# Substitutions in a minibinder against a Gemella DUF1507 protein

The target was a DUF1507 family protein from Gemella.

Target sequence: MQDNIFSIKVKNKIEKDIKKIEDLIEAQLSLRKYRECPLYQDVIDTHIYGISKELELAVEVGLLPKKYSNTVLEELENKLNNMYLNLEQKVSK

Starting minibinder: MRRRFREVLRDVRERQERAFEAFSSAVSRSRDPDSRARGVVAFLFVLDQFRDEVRKIIRSEER

Folding the sequences together gives this model.
């Protein structure tokens, strides 16, 4: 599976899905009510779970390398960690 | 915020898992690379629908 109009389409779609998670994280950082909402983390986790399954299926059929999948998930984890650090720094008020 | 939110999110999580199992089974049964690739694309759009449901829940909790 080397050809790659489908690989490009899948990458582009996953990037759009990741953008939706980034928007949720940015909303959480922007709205203190969401920062204090215990369900908002569960919403983010549900979206992340969906991304993990999209990547898993794409890897299973050979459209994406496993290394690409690991990189994408690491980038998401880094985004969440940065969000946590930003919240910790702002909580002083 | 409410227990109903947790129930809806749990339901969405289960539907994501079931959809994954169904599509994984379907693509495993196909030897045609194009059909397998199209199966992945279809799966991505199914998960989009679940995400739309979750986003509606977030909006219903806005003041």
């Amino acid at each position: 599976m080397q050809d790659n109009i489908f690989s490009i389409k899948v990458k582009n779609k996953i990037e759009k899905d990741i953008k939706k998670i980034e928007d949720l994280i940015e909303a959480q950082l922007s709205l203190r009510k969401y920062r204090e909402c215990p369900l908002y983390q569960d919403v983010i986790d549900t979206h992340i779970y969906g991304i993990s399954k999209e990547l898993e299926l794409a890897v299973e059929v050979g459209l994406l390398p496993k290394k690409y999948s690991n990189t994408v998930l690491e980038e998401l984890e880094n985004k969440l960690n940065n969000m946590y650090l930003n919240l910790e720094q702002k909580v002083s008020k | 915020m409410r227990r109903r939110f947790r129930e809806v999110l749990r339901d969405v999580r289960e539907r994501q898992e079931r959809a994954f199992e169904a599509f994984s089974s379907a693509v495993s049964r196909s030897r045609d690379p194009d059909s397998r690739a199209r199966g992945v694309v279809a799966f991505l759009f199914v998960l989009d629908q679940f995400r739309d449901e979750v986003r509606k829940i977030i909006r219903s909790e806005e003041r």

All the structures and binding effects described here were computed, not measured.

1. We began with R55D in the binder's second helix, where the arginine only grazed the target's K20 and H47. The model suggested higher affinity than for the starting design, so this variant became the baseline, the design to beat. D55 formed a salt bridge with target K20, while binder D48 lost its own. An acid probably suited that lysine better than another positive charge.

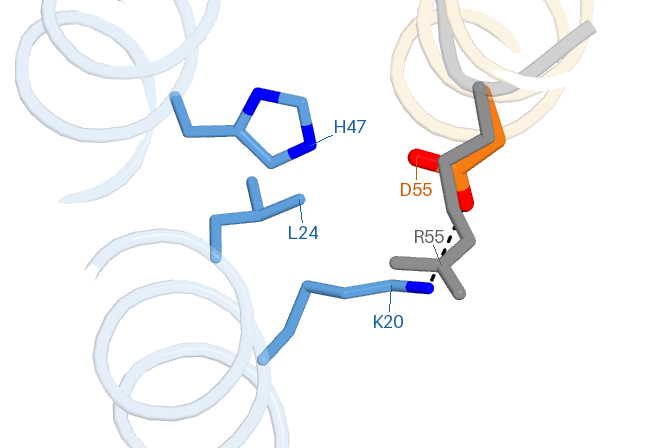
R55D near target K20, L24 and H47, with the old side chain gray, the new one orange and target residues blue. In every panel, a dashed line is a polar contact in that particular model; the text counts only contacts that most of the models share.

2. Next came R38Q, R51V and V54A, all in helix 2. R38 lay against target F6, R51 formed salt bridges with target D17 and E54, and V54 contacted target V43 and H47. This binder was predicted to roughly match the baseline, which stayed. Q38 kept its contact, V51 retained only target H47, and A54 made little contact. The lost bridges seemed dispensable, although opposing effects could have cancelled.

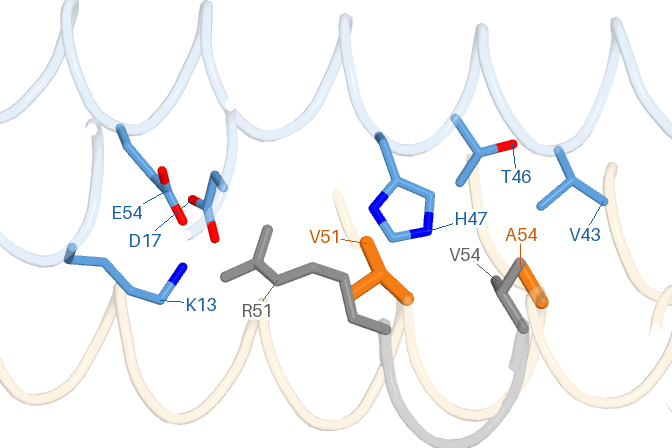
R51V and V54A with target K13, D17, V43, T46, H47 and E54.

3. V54A returned with L47N and E62L, also in helix 2. On the target, L47 rested against G50 and E54, V54 against V43 and H47, and E62 hydrogen-bonded to Y34. Predicted affinity rose above the baseline, and all three were carried forward. N47 hydrogen-bonded to target E54 and the G50 backbone, A54 fitted against target V43 and T46, and L62 met target K33, Y34 and C37. Both polar pairing and nonpolar packing may have helped, but neither was isolated.

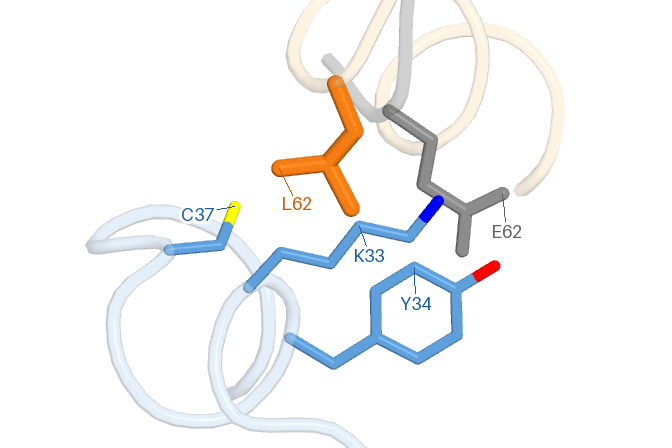
E62L with target K33, Y34 and C37, the old binder laid onto the new pose.

4. F20Q replaced a helix 1 ring that lay across target K53, E56 and L57. With it introduced, computed affinity fell sharply. Of those partners, glutamine reached only K53. The ring probably supplied a broad nonpolar surface against the leucine and the stems of the charged side chains.

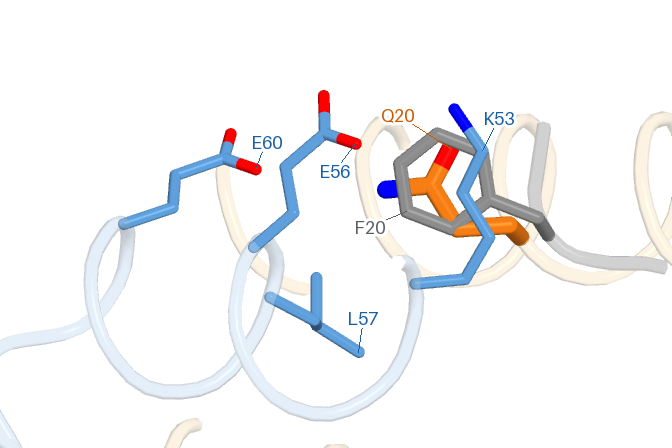
F20Q with target K53, E56, L57 and E60.

5. This variant combined E17D and S28E in helix 1 with R36T in helix 2. E17 touched target Y49, S28 hydrogen-bonded to target E60, and R36 bonded to that glutamate's backbone while contacting target V61. The computed verdict was strongly destabilizing for binding. The new aspartate hydrogen-bonded to Y49 and T36 still touched V61, but the bonds to E60 disappeared. Losing them, and placing an acid near E60, plausibly hurt, though the blame could not be divided.

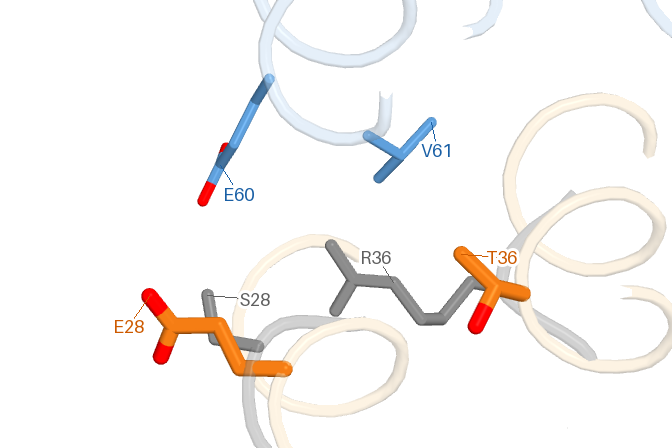
R36T and S28E with target E60 and V61.

6. Q16E altered a helix 1 glutamine that hydrogen-bonded to the target's T46 backbone and leaned on its Y49. Carrying it, the binder was predicted to bind less well than the baseline. E16 kept the tyrosine contact but lost the bond, probably because a charged glutamate cannot donate a hydrogen to a backbone carbonyl.

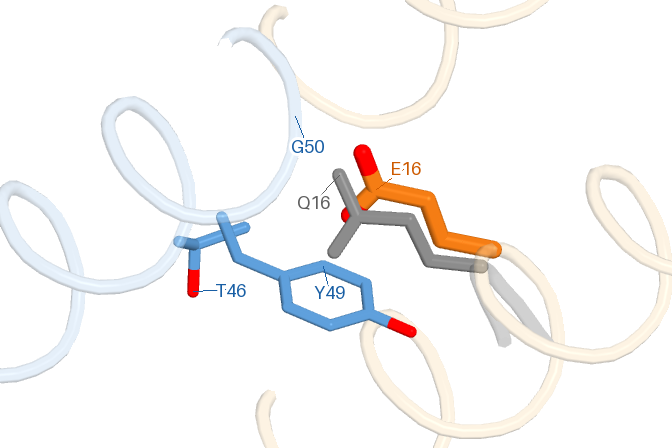
Q16E with target T46, Y49 and G50.

7. E17K reversed the charge of the binder's next residue, which also rested on target Y49. The model left affinity about where it was, and the baseline stood. Lysine hardly reached the ring, suggesting that this contact mattered little. The bond from binder R13 to the target's D45 backbone also vanished without evident cost.

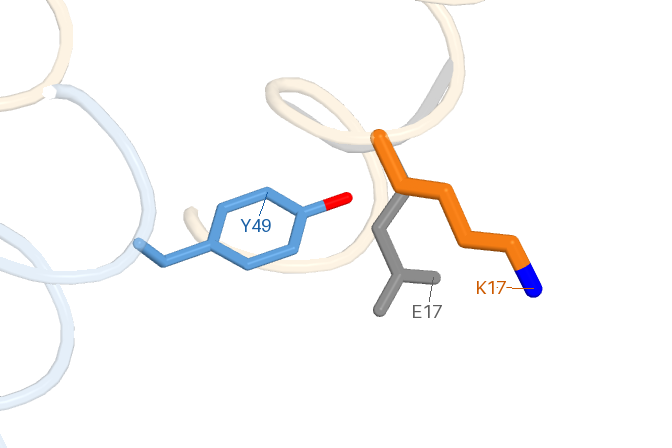
E17K with target Y49.

8. F50W enlarged a helix 2 residue that only brushed target T46. This binder was predicted to underperform the baseline. W50 found no lasting partner, while binder F20 lost target L57 and binder R36 lost its bond to target E60. Local contacts did not explain the result, though the bulkier ring may have shifted the helices.

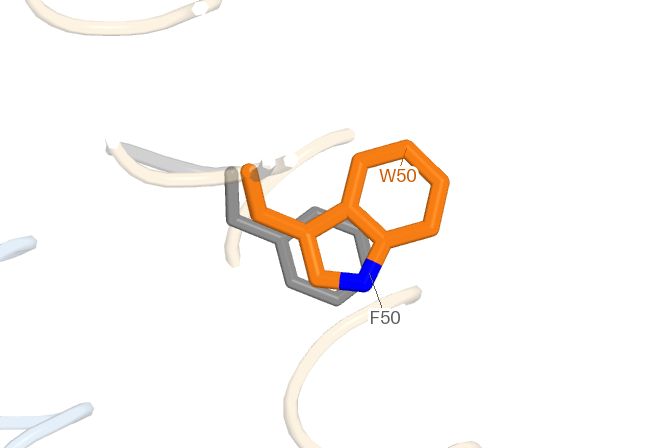
F50W, with no target residue close enough to be drawn.

9. We then saw R2M in helix 1 with R51K and E61T in helix 2. R2 touched target P38, R51 bridged target D17 and E54, and E61 touched target C37. Predicted affinity stayed about level, so none was kept. M2 added target L39, K51 preserved the bridges, and T61 made only glancing contact. Lysine apparently stood in for arginine, and the changes near the binder's ends seemed minor.

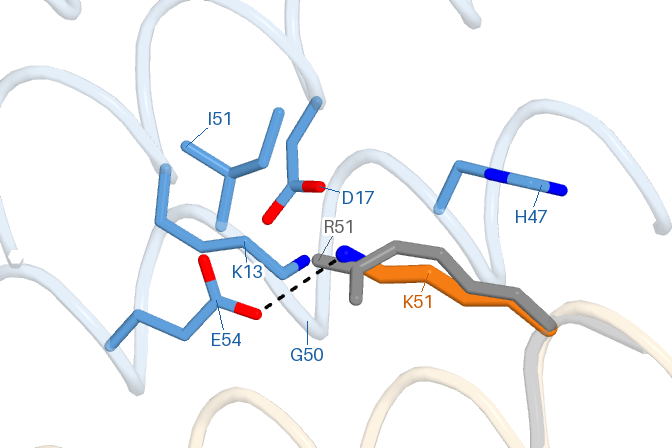
R51K with target K13, D17, H47, G50, I51 and E54.

10. R13H and R36H replaced an arginine in each helix, hydrogen-bonded to the target backbone at D45 and E60 respectively. With these introduced, modelled affinity fell. The histidines still contacted target Y49 and V61 but made neither bond, probably for lack of reach. Since the bond to D45 had been expendable in variant 7, position 36 was the likelier, though unproven, cause.

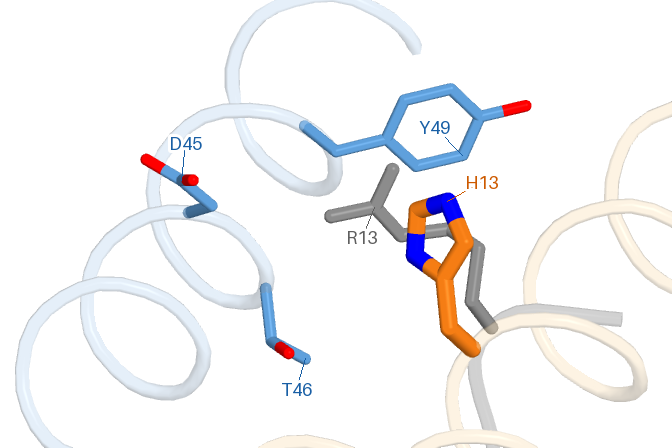
R13H with target D45, T46 and Y49.

11. A37S added a hydroxyl to a helix 2 alanine nestled against target F6 and L63. The predicted effect on binding was neutral, and the baseline remained. Serine kept both partners, presumably being small enough for the same space.

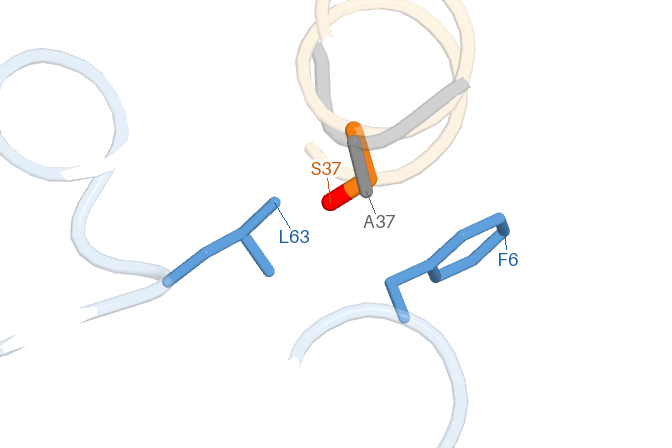
A37S with target F6 and L63.

12. F5M in helix 1 came with R36Y in helix 2. F5 skimmed target L39, while R36 engaged target V61 and the E60 backbone. Carrying both, the binder was impaired in computed binding. M5 remained marginal, and Y36 kept V61 without the hydrogen bond. This again pointed toward the arginine, although it had never been replaced alone.

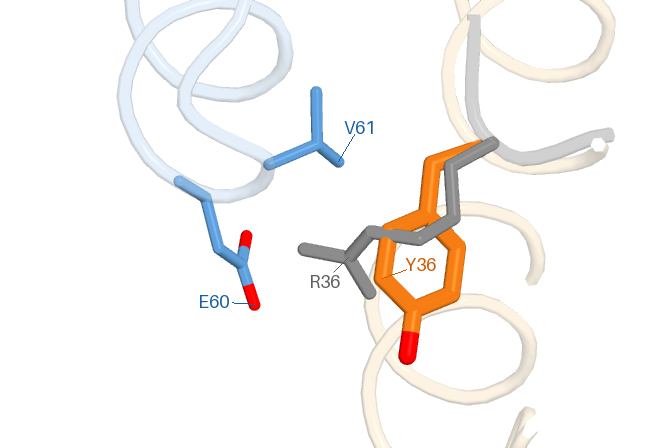
R36Y with target E60 and V61.

13. V40A trimmed a helix 2 valine surrounded by target L57, A58, V61 and L63. The model suggested essentially unchanged affinity, and valine stayed. Alanine still touched L57 and V61, which may have been enough at this nonpolar patch.

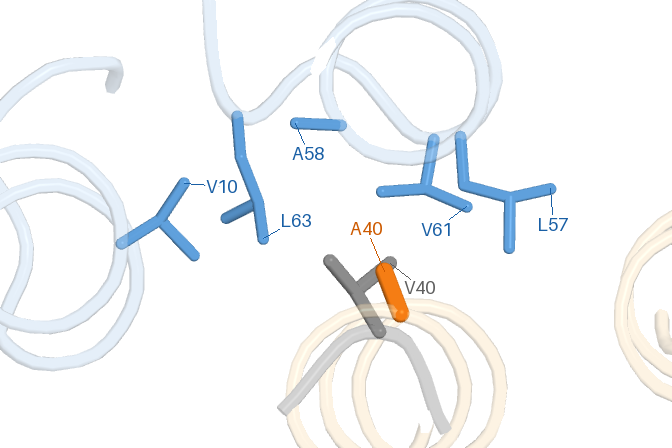
V40A with target V10, L57, A58, V61 and L63.

14. A54N changed the helix 2 alanine that sat against target V43 and T46. This binder was expected to underperform the baseline. Asparagine kept both contacts and even hydrogen-bonded to T46. Since valine and alanine had both been accommodated, burying a polar amide beside V43 may have cost more than the bond repaid.

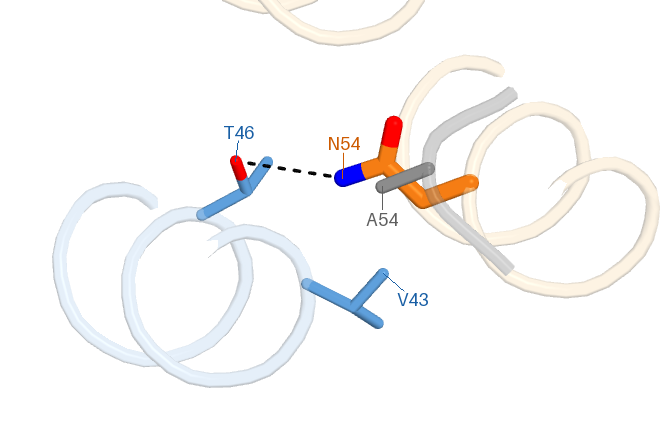
A54N with target V43 and T46.

15. L9A shortened a helix 1 leucine lying on target L39 and V43. Predicted affinity stayed near the baseline, which was retained. Alanine merely grazed target L39 and D42, so the leucine's packing seemed to contribute little.

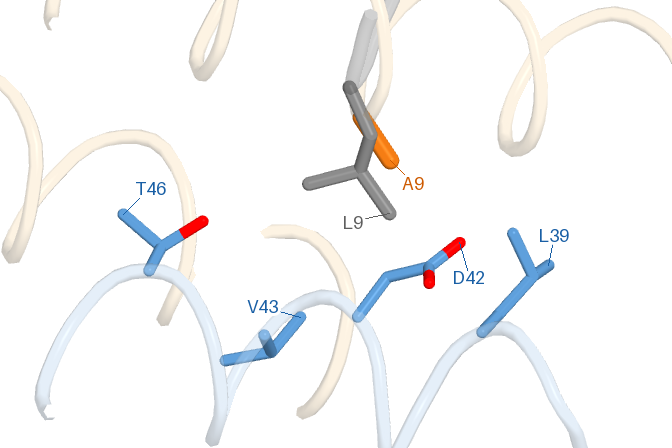
L9A with target L39, D42, V43 and T46.

16. R38F, L44K and F45W came together in helix 2. On the target, R38 touched F6, L44 touched V10, K13 and E54, and F45 touched K13. With these introduced, computed affinity dropped steeply. Both new rings made scant contact, and K44 left target V10 and formed a salt bridge with target D17. Putting a charge into a partly nonpolar site beside target K13 was a plausible cause, but the rings could have contributed.

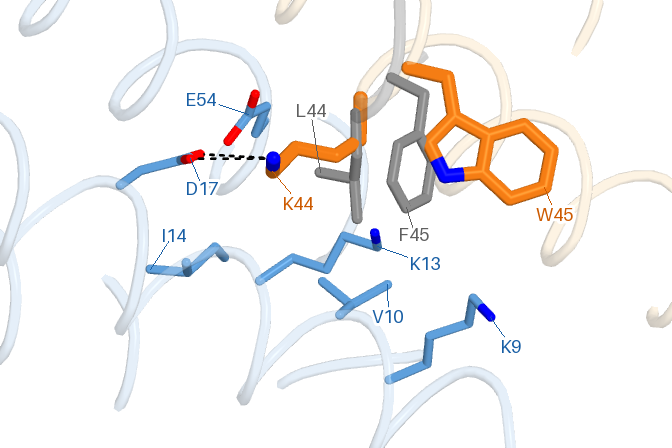
L44K and F45W with target K9, V10, K13, I14, D17 and E54.

17. R51E, I57K and I58F also fell in helix 2. R51 bridged target D17 and E54, I57 brushed target L39, and I58 contacted target Y40 and V43. The computed verdict was neutral for binding, leaving the baseline in place. E51 bridged target K13 and K20 instead, K57 had no stable partner, and F58 additionally reached target Y34, C37 and L39. The target's mixed charges around binder position 51 apparently offered either sign both attraction and repulsion.

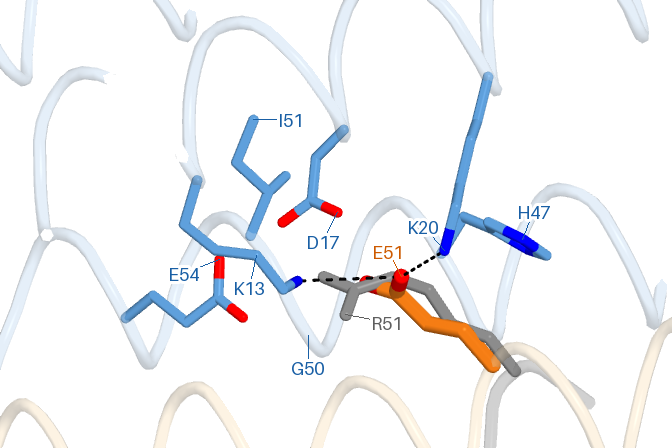
R51E with target K13, D17, K20, H47, G50, I51 and E54.

18. E17M was paired with F20Q in helix 1, where E17 touched target Y49 and F20 covered target K53, E56 and L57. Carrying these, the binder was severely impaired in predicted binding. M17 scarcely met Y49, and Q20 again kept only K53. Losing the ring probably sufficed, as it had in variant 4.

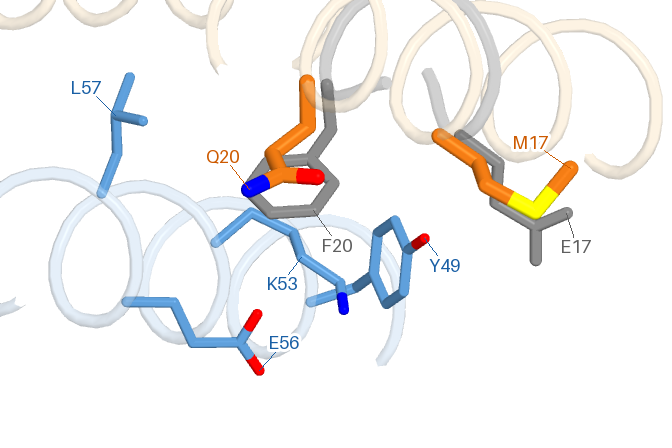
F20Q and E17M with target Y49, K53, E56 and L57.

19. L44M and I58L exchanged nonpolar residues in helix 2. L44 contacted target V10, K13 and E54, and I58 contacted target Y40 and V43. The model suggested higher affinity, and this variant became the baseline. Both kept their partners, with M44 adding target I14 and L58 adding target L39. A closer nonpolar fit was the likely reason, though neither substitution was tested alone.

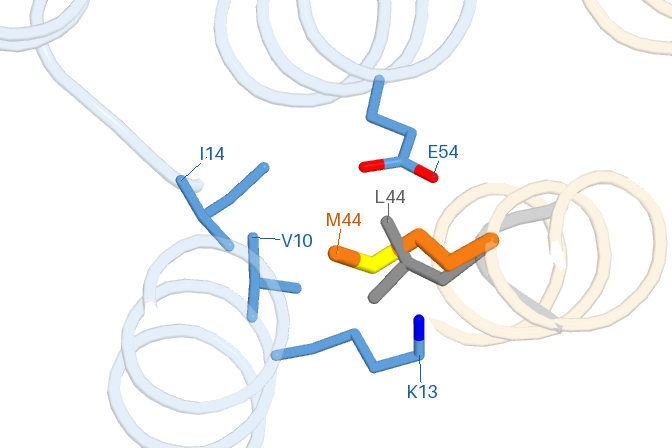
L44M with target V10, K13, I14 and E54.

That variant was the best overall. It carried L44M, L47N, V54A, R55D, I58L and E62L, had a confidently modelled interface, and was predicted to bind far better than the starting design.

Final sequence: MRRRFREVLRDVRERQERAFEAFSSAVSRSRDPDSRARGVVAFMFVNDQFRDEADKILRSELR

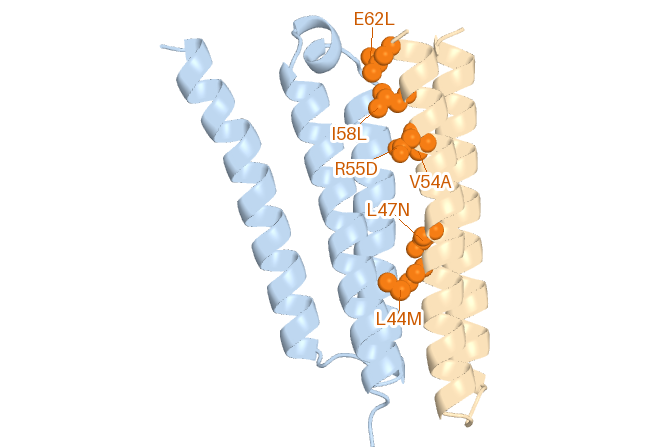
The final complex, with the target pale blue, the binder pale orange and side chains that differ from the start as orange spheres.

So what did this target want? The predictions most clearly favored an aromatic ring at binder position 20, over target K53, E56 and L57, a hydrogen-bond donor at 16 for the target's T46 backbone, and an acid at 55 near target K20 and H47. On evidence from combined substitutions, they also favored keeping binder R36 and S28 beside target E60, asparagine at 47 facing target G50 and E54, methionine at 44 against target V10 and I14, and leucines at 58 and 62 along the target's Y34 to V43 stretch. Binder position 54 did best small and nonpolar, while 9, 17, 37, 40 and apparently 51 had some latitude.

The predictions argued against the binder substitutions F20Q, Q16E, F50W and A54N and, less certainly, against a charge at 44, an acid at 28 or the loss of R36. An added hydrogen bond or salt bridge did not by itself ensure better predicted binding.